An arginine lying directly beside an aspartate, on a helix of the target, is the most distinctive residue of this site. The target is a DUF1330 domain-containing protein from Actinomycetes, and the site mixes charged and nonpolar side chains from its helices and strands. The binder is a 94-residue minibinder that meets it with its second and third helices.

Target sequence: MSDAPEGPIRLCCLLWAHGGEAEALHAYEDRVLKLISEHGGEVVHRAFADDAPGQPDEVQLFRFPDQASLDAYLSDERRTALSAERDAAVARTELFPVRF

Starting binder: NAFYALLSYLMSYLERLFKRYGSELSLRAIYVVRMGDLKTILQKYEAGSPAEQKEVEADLARLGENLFRQVRDFKARYRARKRARGEPVSEDDQ

All structures and effects described here are computed predictions, plausible but not verified by experiment. Each round makes one or two replacements in the incumbent, the best binder so far, and is compared with it.

## Round 1: S26E

According to the model, S26E in binder helix 2 appears to boost binding greatly. The serine only grazes target L95, whereas the longer glutamate lies lightly along target strand residues T93, E94 and L95. Its reach may help, but such faint contacts do not explain so large a gain. S26E is carried forward.

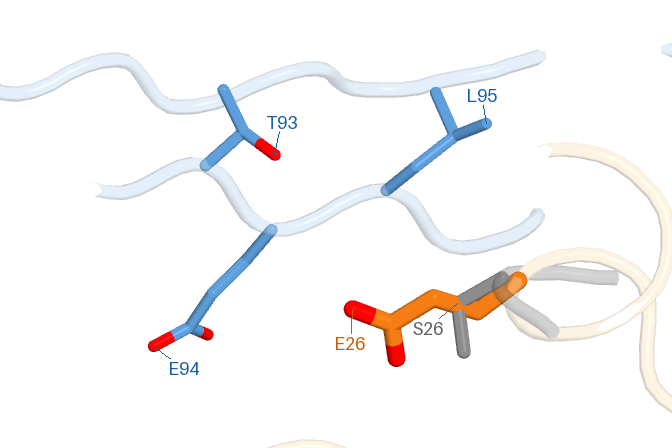
S26E beside target T93, E94 and L95, with the old side chain gray, the new one orange and target residues blue. Only one of the repeated predictions is pictured each time, with dashes for its possible hydrogen bonds; only those that persist from model to model count as bonds in the text.

## Round 2: E55K

With E55K, the binder is expected to hold the target much as before. Neither side chain at this helix 3 position keeps contact with the target, which probably explains why reversing the charge matters so little. The incumbent stands.

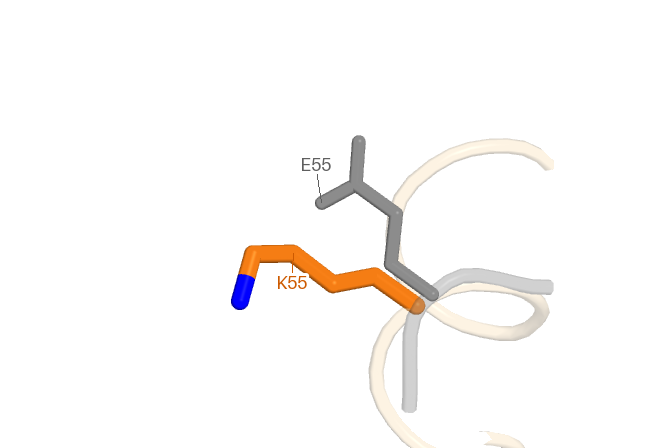
E55K, with no target residue near enough to draw.

## Round 3: Q43K

In this binder, Q43K leaves predicted binding essentially unaltered. The glutamine on helix 2 has no lasting partner, and the lysine merely brushes target E77. The charges are complementary, but no salt bridge forms, and the replacement is not kept.

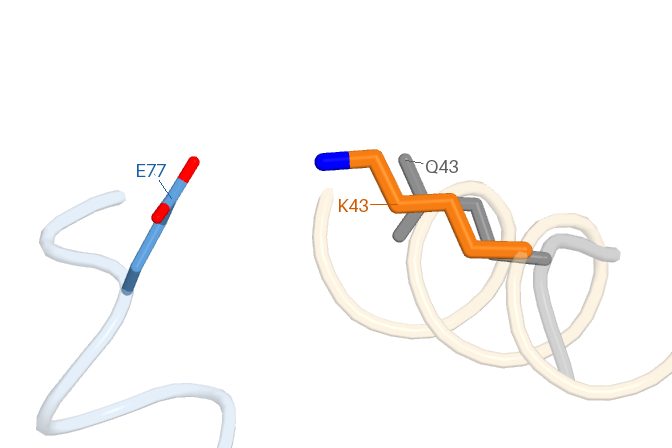
Q43K beside target E77.

## Round 4: I41L and Q70F

As for I41L with Q70F, the binder ends up binding better in the model. Neither original residue steadily touches the target. Now L41 on helix 2 grazes target S83, and F70 on helix 3 grazes target T93.

Elsewhere, binder E26 gains a hydrogen bond to the backbone of target L95, and binder V32 settles against target D71. Binder D37 rests on target S83, losing both its salt bridge to target R86 and its unfavorable proximity to target D87. The benefit may come from these indirect adjustments, and neither replacement can be credited alone. Both are carried forward.

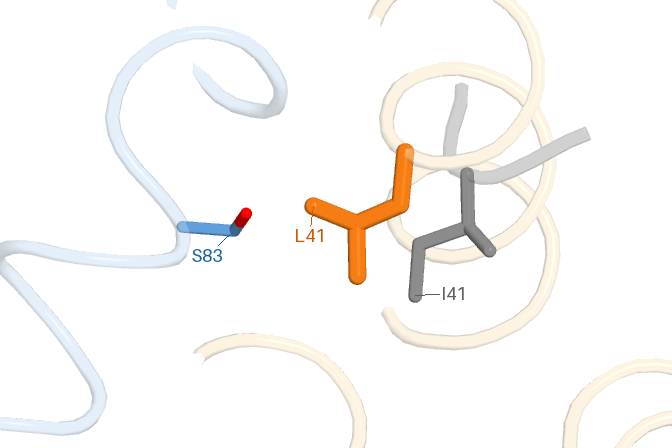
I41L beside target S83.

## Round 5: L41M

Judging by the prediction, L41M appears to be neutral. Methionine skims target S83 just as leucine does, so either nonpolar side chain seems to suit this peripheral position. Binder T40 loses a hydrogen bond to target T80 at no evident cost. The incumbent keeps L41.

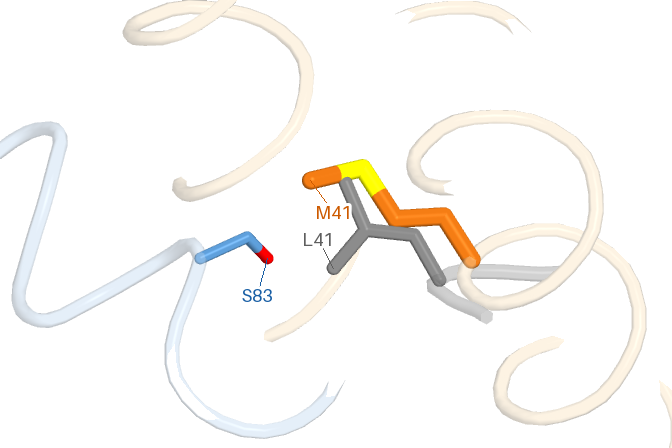
L41M beside target S83.

## Round 6: R77K

With R77K, the binder is predicted to hold the target less avidly. The arginine on helix 3 lies against target strand residue E94 and forms a salt bridge with it, while the lysine hardly reaches that glutamate. Binder L25 also trades target L95 for F96 and P97. Since the charge is conserved, arginine's length and broad guanidinium group probably matter. R77 stays.

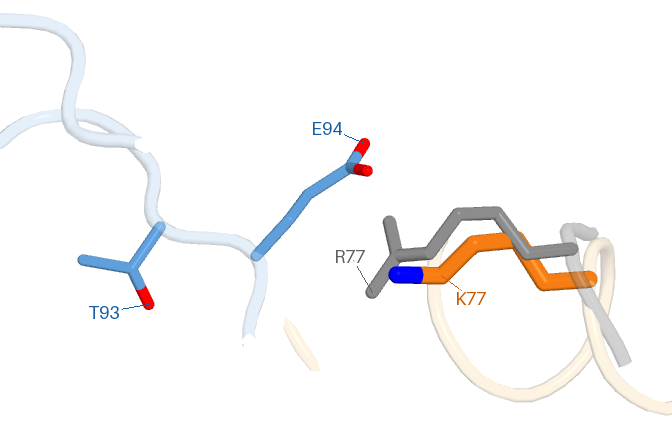
R77K beside target T93 and E94.

## Round 7: N66S and R77K

In this binder, N66S with R77K reduces predicted binding. The asparagine on helix 3 hydrogen-bonds to the side chain and backbone of target D87, and the shorter serine does neither. The binder shifts, losing its D37 contact with target S83 and its T40 hydrogen bond to target T80.

This time binder K77 does form a salt bridge with target E94, yet the variant still falls short. R77K is already unfavorable alone, so the loss cannot be assigned to N66S. Neither is kept.

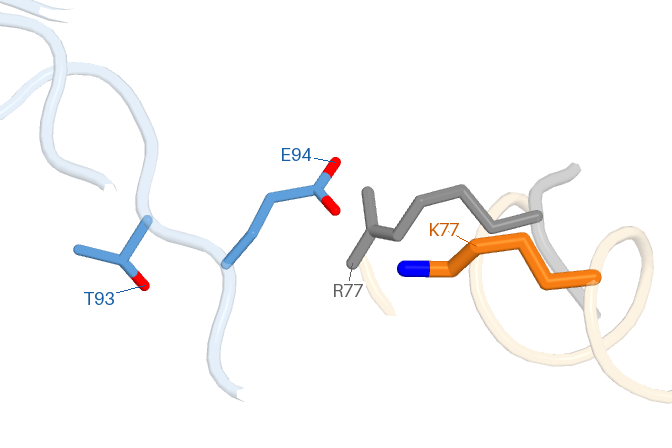
R77K, made together with N66S, beside target T93 and E94.

## Round 8: R28D and R77Y

As for R28D with R77Y, modelled binding ends up far worse. In the incumbent, R28 on helix 2 rests on target Q67 and pairs with target D71, while binder R77 pairs with target E94. The variant cannot be placed reliably, so its contacts are unknown. Removing both positive charges, and putting an acid near target D71, plausibly accounts for the loss. Both replacements are dropped.

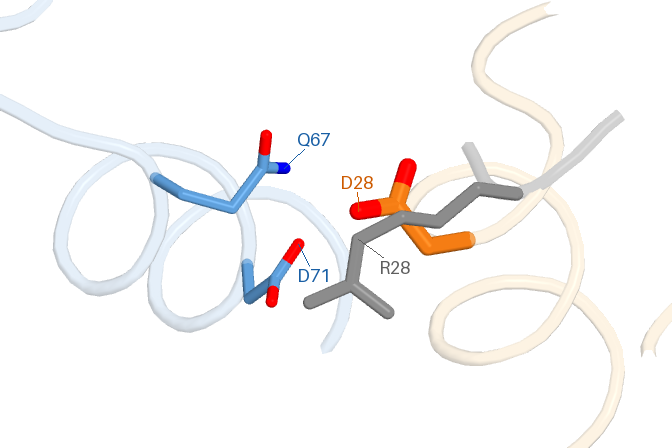
R28D overlaid on the incumbent's pose, with target Q67 and D71.

## Round 9: R77G

According to the model, R77G appears to compromise binding severely. Glycine has no side chain to offer target E94 and may also loosen helix 3. Binder N66 loses its hydrogen bond to the backbone of target D87, as does binder T40 its bond to target T80. The penalty exceeds that of lysine, consistent with a need for both charge and reach. The incumbent stands.

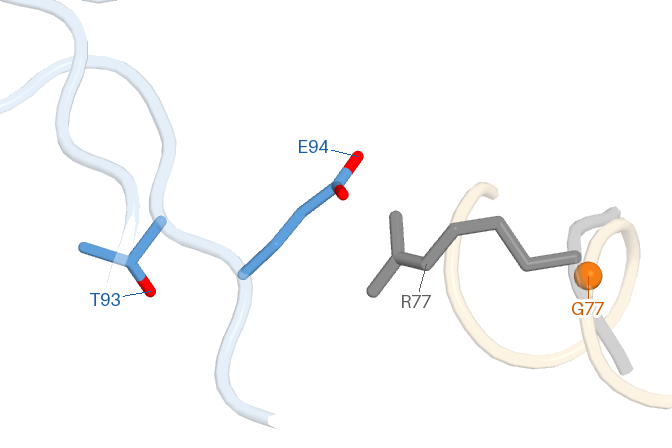
R77G beside target T93 and E94.

## Round 10: E26V and K44V

With E26V and K44V, the binder is expected to bind far less avidly. Both original residues reach from helix 2 to hydrogen-bond with the target backbone, E26 at target L95 and K44 at target A81. A valine side chain can make neither bond and is less suited to a helix. No dependable placement emerges for the variant, and the two effects cannot be separated. Neither replacement is kept.

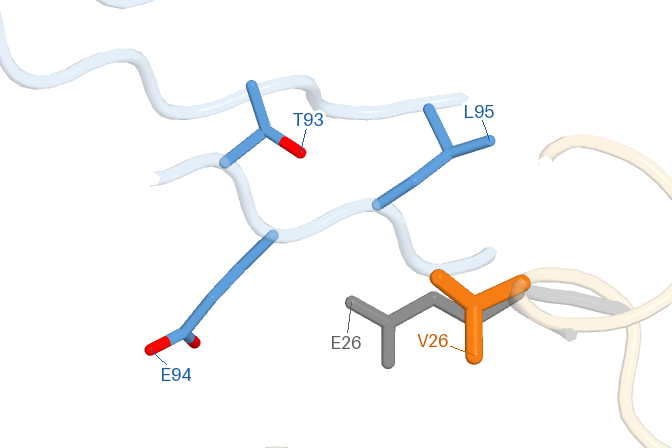
E26V overlaid on the incumbent's pose, with target T93, E94 and L95.

## Round 11: V32F and D59I

In this binder, V32F with D59I sharply reduces computed binding. On helix 2, phenylalanine keeps valine's contacts with target D71 and L74 and adds S75. On helix 3, isoleucine loses the aspartate's contact with target A84.

Binder E26 also loses its hydrogen bond to target L95, and binder V33 parts from target L74. The bulky ring may disturb its neighbors' fit, although D59I could equally be responsible. The incumbent stands.

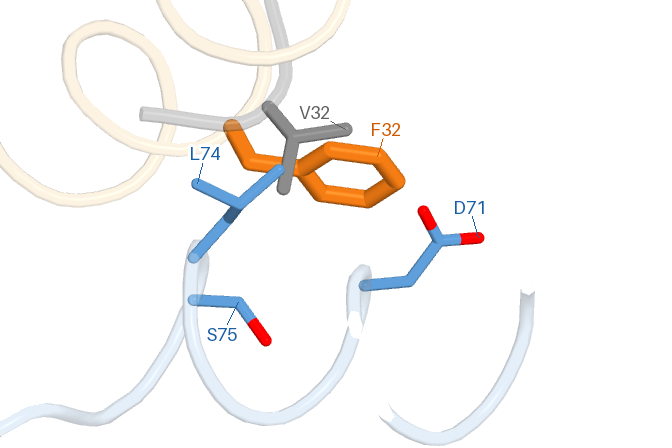
V32F beside target D71, L74 and S75.

## Round 12: R28N

As for R28N, the binder ends up with far worse predicted binding. The model finds no trustworthy arrangement of the complex. Asparagine is short and neutral, so it cannot reproduce the salt bridge to target D71 and may not reach target Q67. This single replacement suggests that binder R28 is an anchor, and the arginine stays.

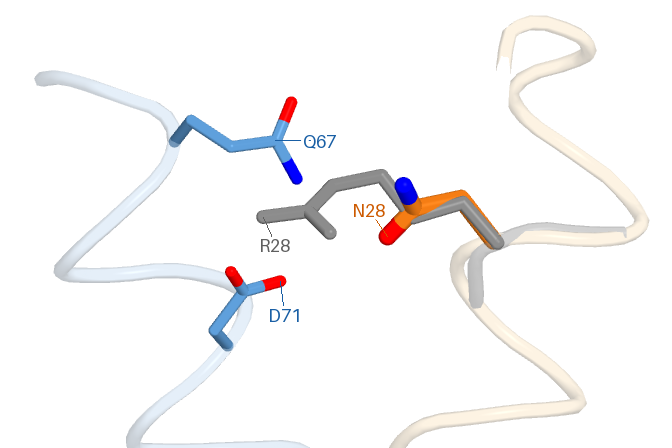
R28N overlaid on the incumbent's pose, with target Q67 and D71.

## Round 13: V33E

Judging by the prediction, V33E appears to boost binding. The valine on helix 2 sits against target L74, whereas glutamate forms salt bridges with target R79 and R86. Binder D37 also regains its bridge to R86.

In exchange, binder V32 leaves target L74, and binder R34 and N66 lose their links to the side chain of target D87. Pairing an acid with the target's arginines seems to outweigh these losses. V33E is carried forward.

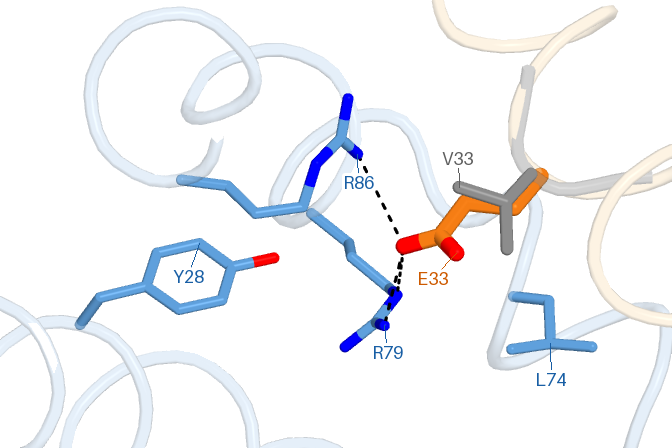
V33E among target Y28, L74, R79 and R86.

## Round 14: R28N

With R28N, now made alongside E33, the binder is again expected to bind far less avidly. The asparagine holds neither Q67 nor D71 of the target, and the binder moves. On helix 3, R62 leaves target D87 and R69 loses its hydrogen bond to the backbone of target A91. The added glutamate apparently cannot compensate for the missing arginine, so R28 remains.

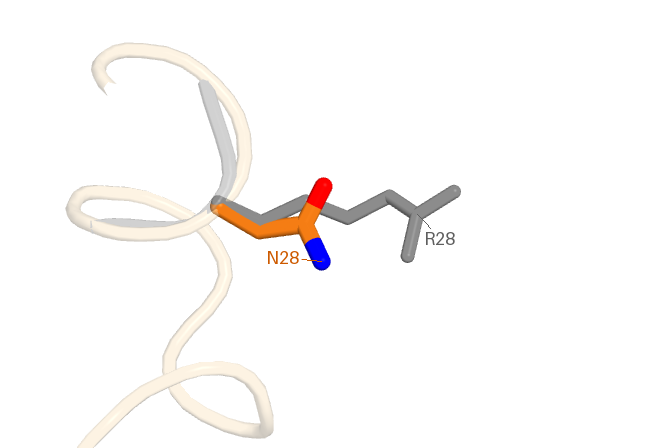
R28N, with the incumbent overlaid on the variant's pose and no target residue near enough to draw.

## Round 15: R62P

In this binder, R62P greatly reduces modelled binding. The arginine lies across target D87 and A88, and proline keeps neither contact. Binder E26 and K44 also lose their hydrogen bonds to the target backbone. Proline lacks the amide hydrogen that a helix needs, so distortion of helix 3 may explain the wider damage. The replacement is dropped.

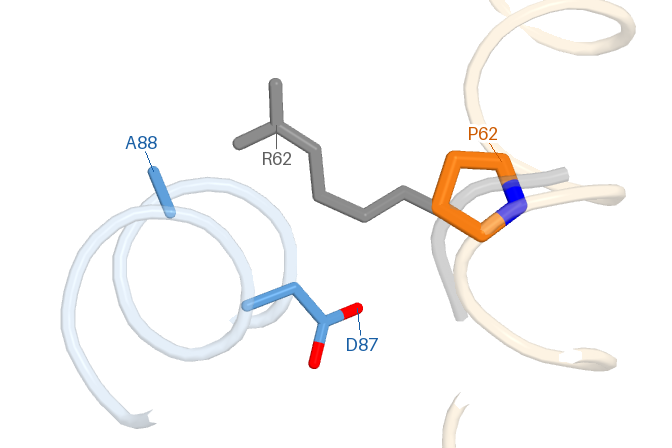
R62P beside target D87 and A88.

## Round 16: E33Q

As for E33Q, the binder ends up binding far worse in the model. Glutamine still lies against target R79 and R86, but the salt bridges are gone, as is binder R69's bond to target A91. Binder V32 and R34 recover their contacts with target L74 and D87, respectively, without rescuing the design. Because the amide and the acid are nearly the same size, charge is the likely difference. E33 stays.

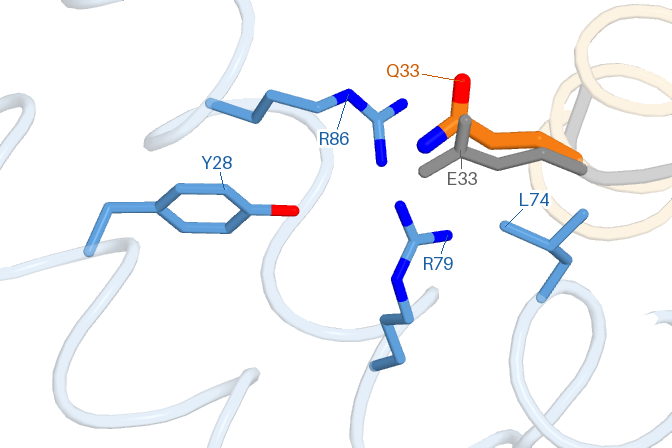
E33Q among target Y28, L74, R79 and R86.

## Round 17: L41P and R62E

According to the model, L41P with R62E appears to compromise binding severely. The variant's position on the target is uncertain, so only the old contacts offer guidance. Binder L41 only grazes target S83, but proline there could kink helix 2. Glutamate at binder position 62 would bring a negative charge toward target D87. Either could be responsible, and neither is kept.

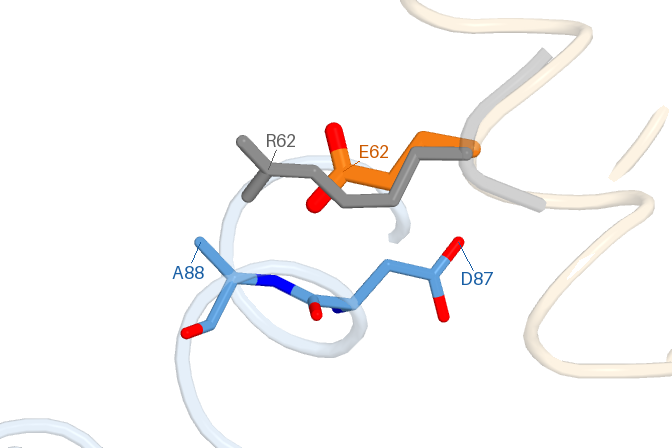
R62E overlaid on the incumbent's pose, with target D87 and A88.

## Round 18: A29Y and R62E

With A29Y and R62E, the binder is predicted to hold the target far less avidly, and again it cannot be placed with confidence. The small alanine on helix 2 lightly touches target L74 and L95, where tyrosine may not fit. Repulsion between binder E62 and target D87 could explain both this round and the previous one, but R62E is not tested alone. The incumbent stands.

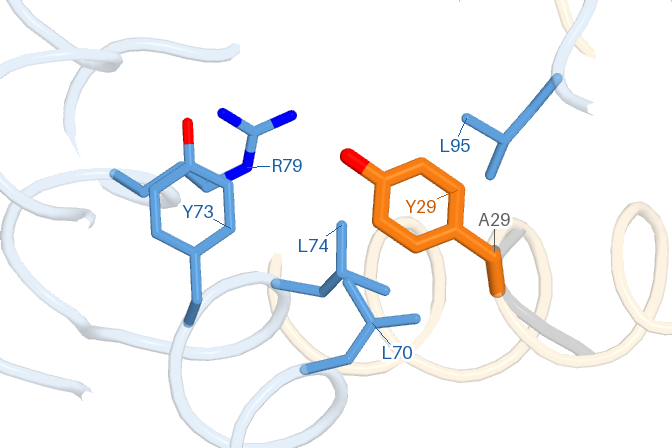
A29Y overlaid on the incumbent's pose, with target L70, Y73, L74, R79 and L95.

## Round 19: N66S

In this binder, N66S does not appreciably alter predicted binding. The asparagine's hydrogen bond to the backbone of target D87 gives way to a glancing contact, and binder R62 no longer rests on D87. That bond seems dispensable here, which fits with R77K accounting for much of the loss in round 7. The incumbent keeps N66.

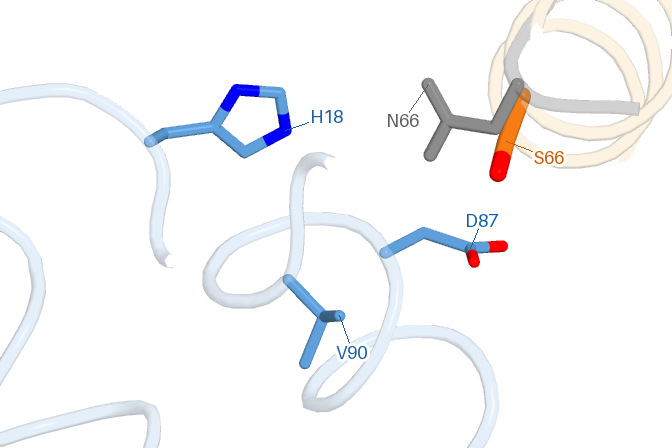
N66S beside target H18, D87 and V90.

## The resulting binder

The best design overall is the round 13 variant, carrying S26E, V33E, I41L and Q70F. It is predicted to bind far better than the start, with a confidently modelled interface.

Final binder: NAFYALLSYLMSYLERLFKRYGSELELRAIYVERMGDLKTLLQKYEAGSPAEQKEVEADLARLGENLFRFVRDFKARYRARKRARGEPVSEDDQ

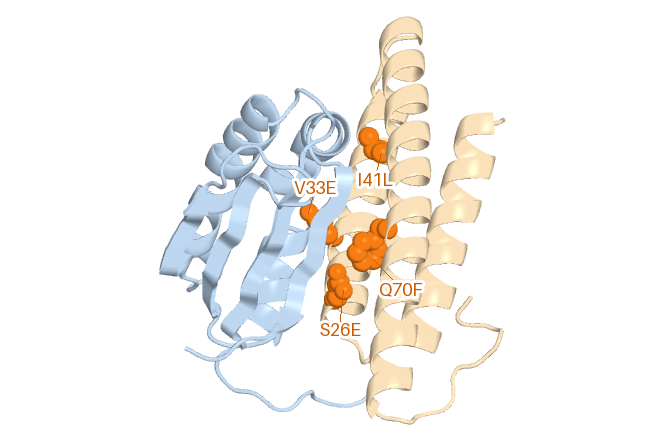
The whole final complex, with the target pale blue, the binder pale orange and side chains that differ from the start as orange spheres.

## What the target wants

The predictions favor complementary charges at separate points of the site. On the binder, these are arginine at 28 for target D71, glutamate at 33 for target R79 and R86, and arginine at 77 for target E94. They also favor glutamate over serine at binder position 26, where it hydrogen-bonds to the backbone of target L95.

Binder L25 supplies nonpolar contact with target L11 and L95, while binder D37, T40, K44, R62 and R69 add supporting contacts whose individual worth is less certain. Binder L41 and F70 are favored as a pair. The binder tolerates methionine at 41, lysine at 43 or 55, and serine at 66.

The predictions argue against neutralizing binder positions 28 or 33, shortening R77 even to lysine, and placing proline in the contacting helices. On the weaker evidence of paired replacements, they also disfavor aromatic bulk at 29 or 32, an acid at 62, and branched nonpolar side chains in place of the charged ones at 26, 44 and 59.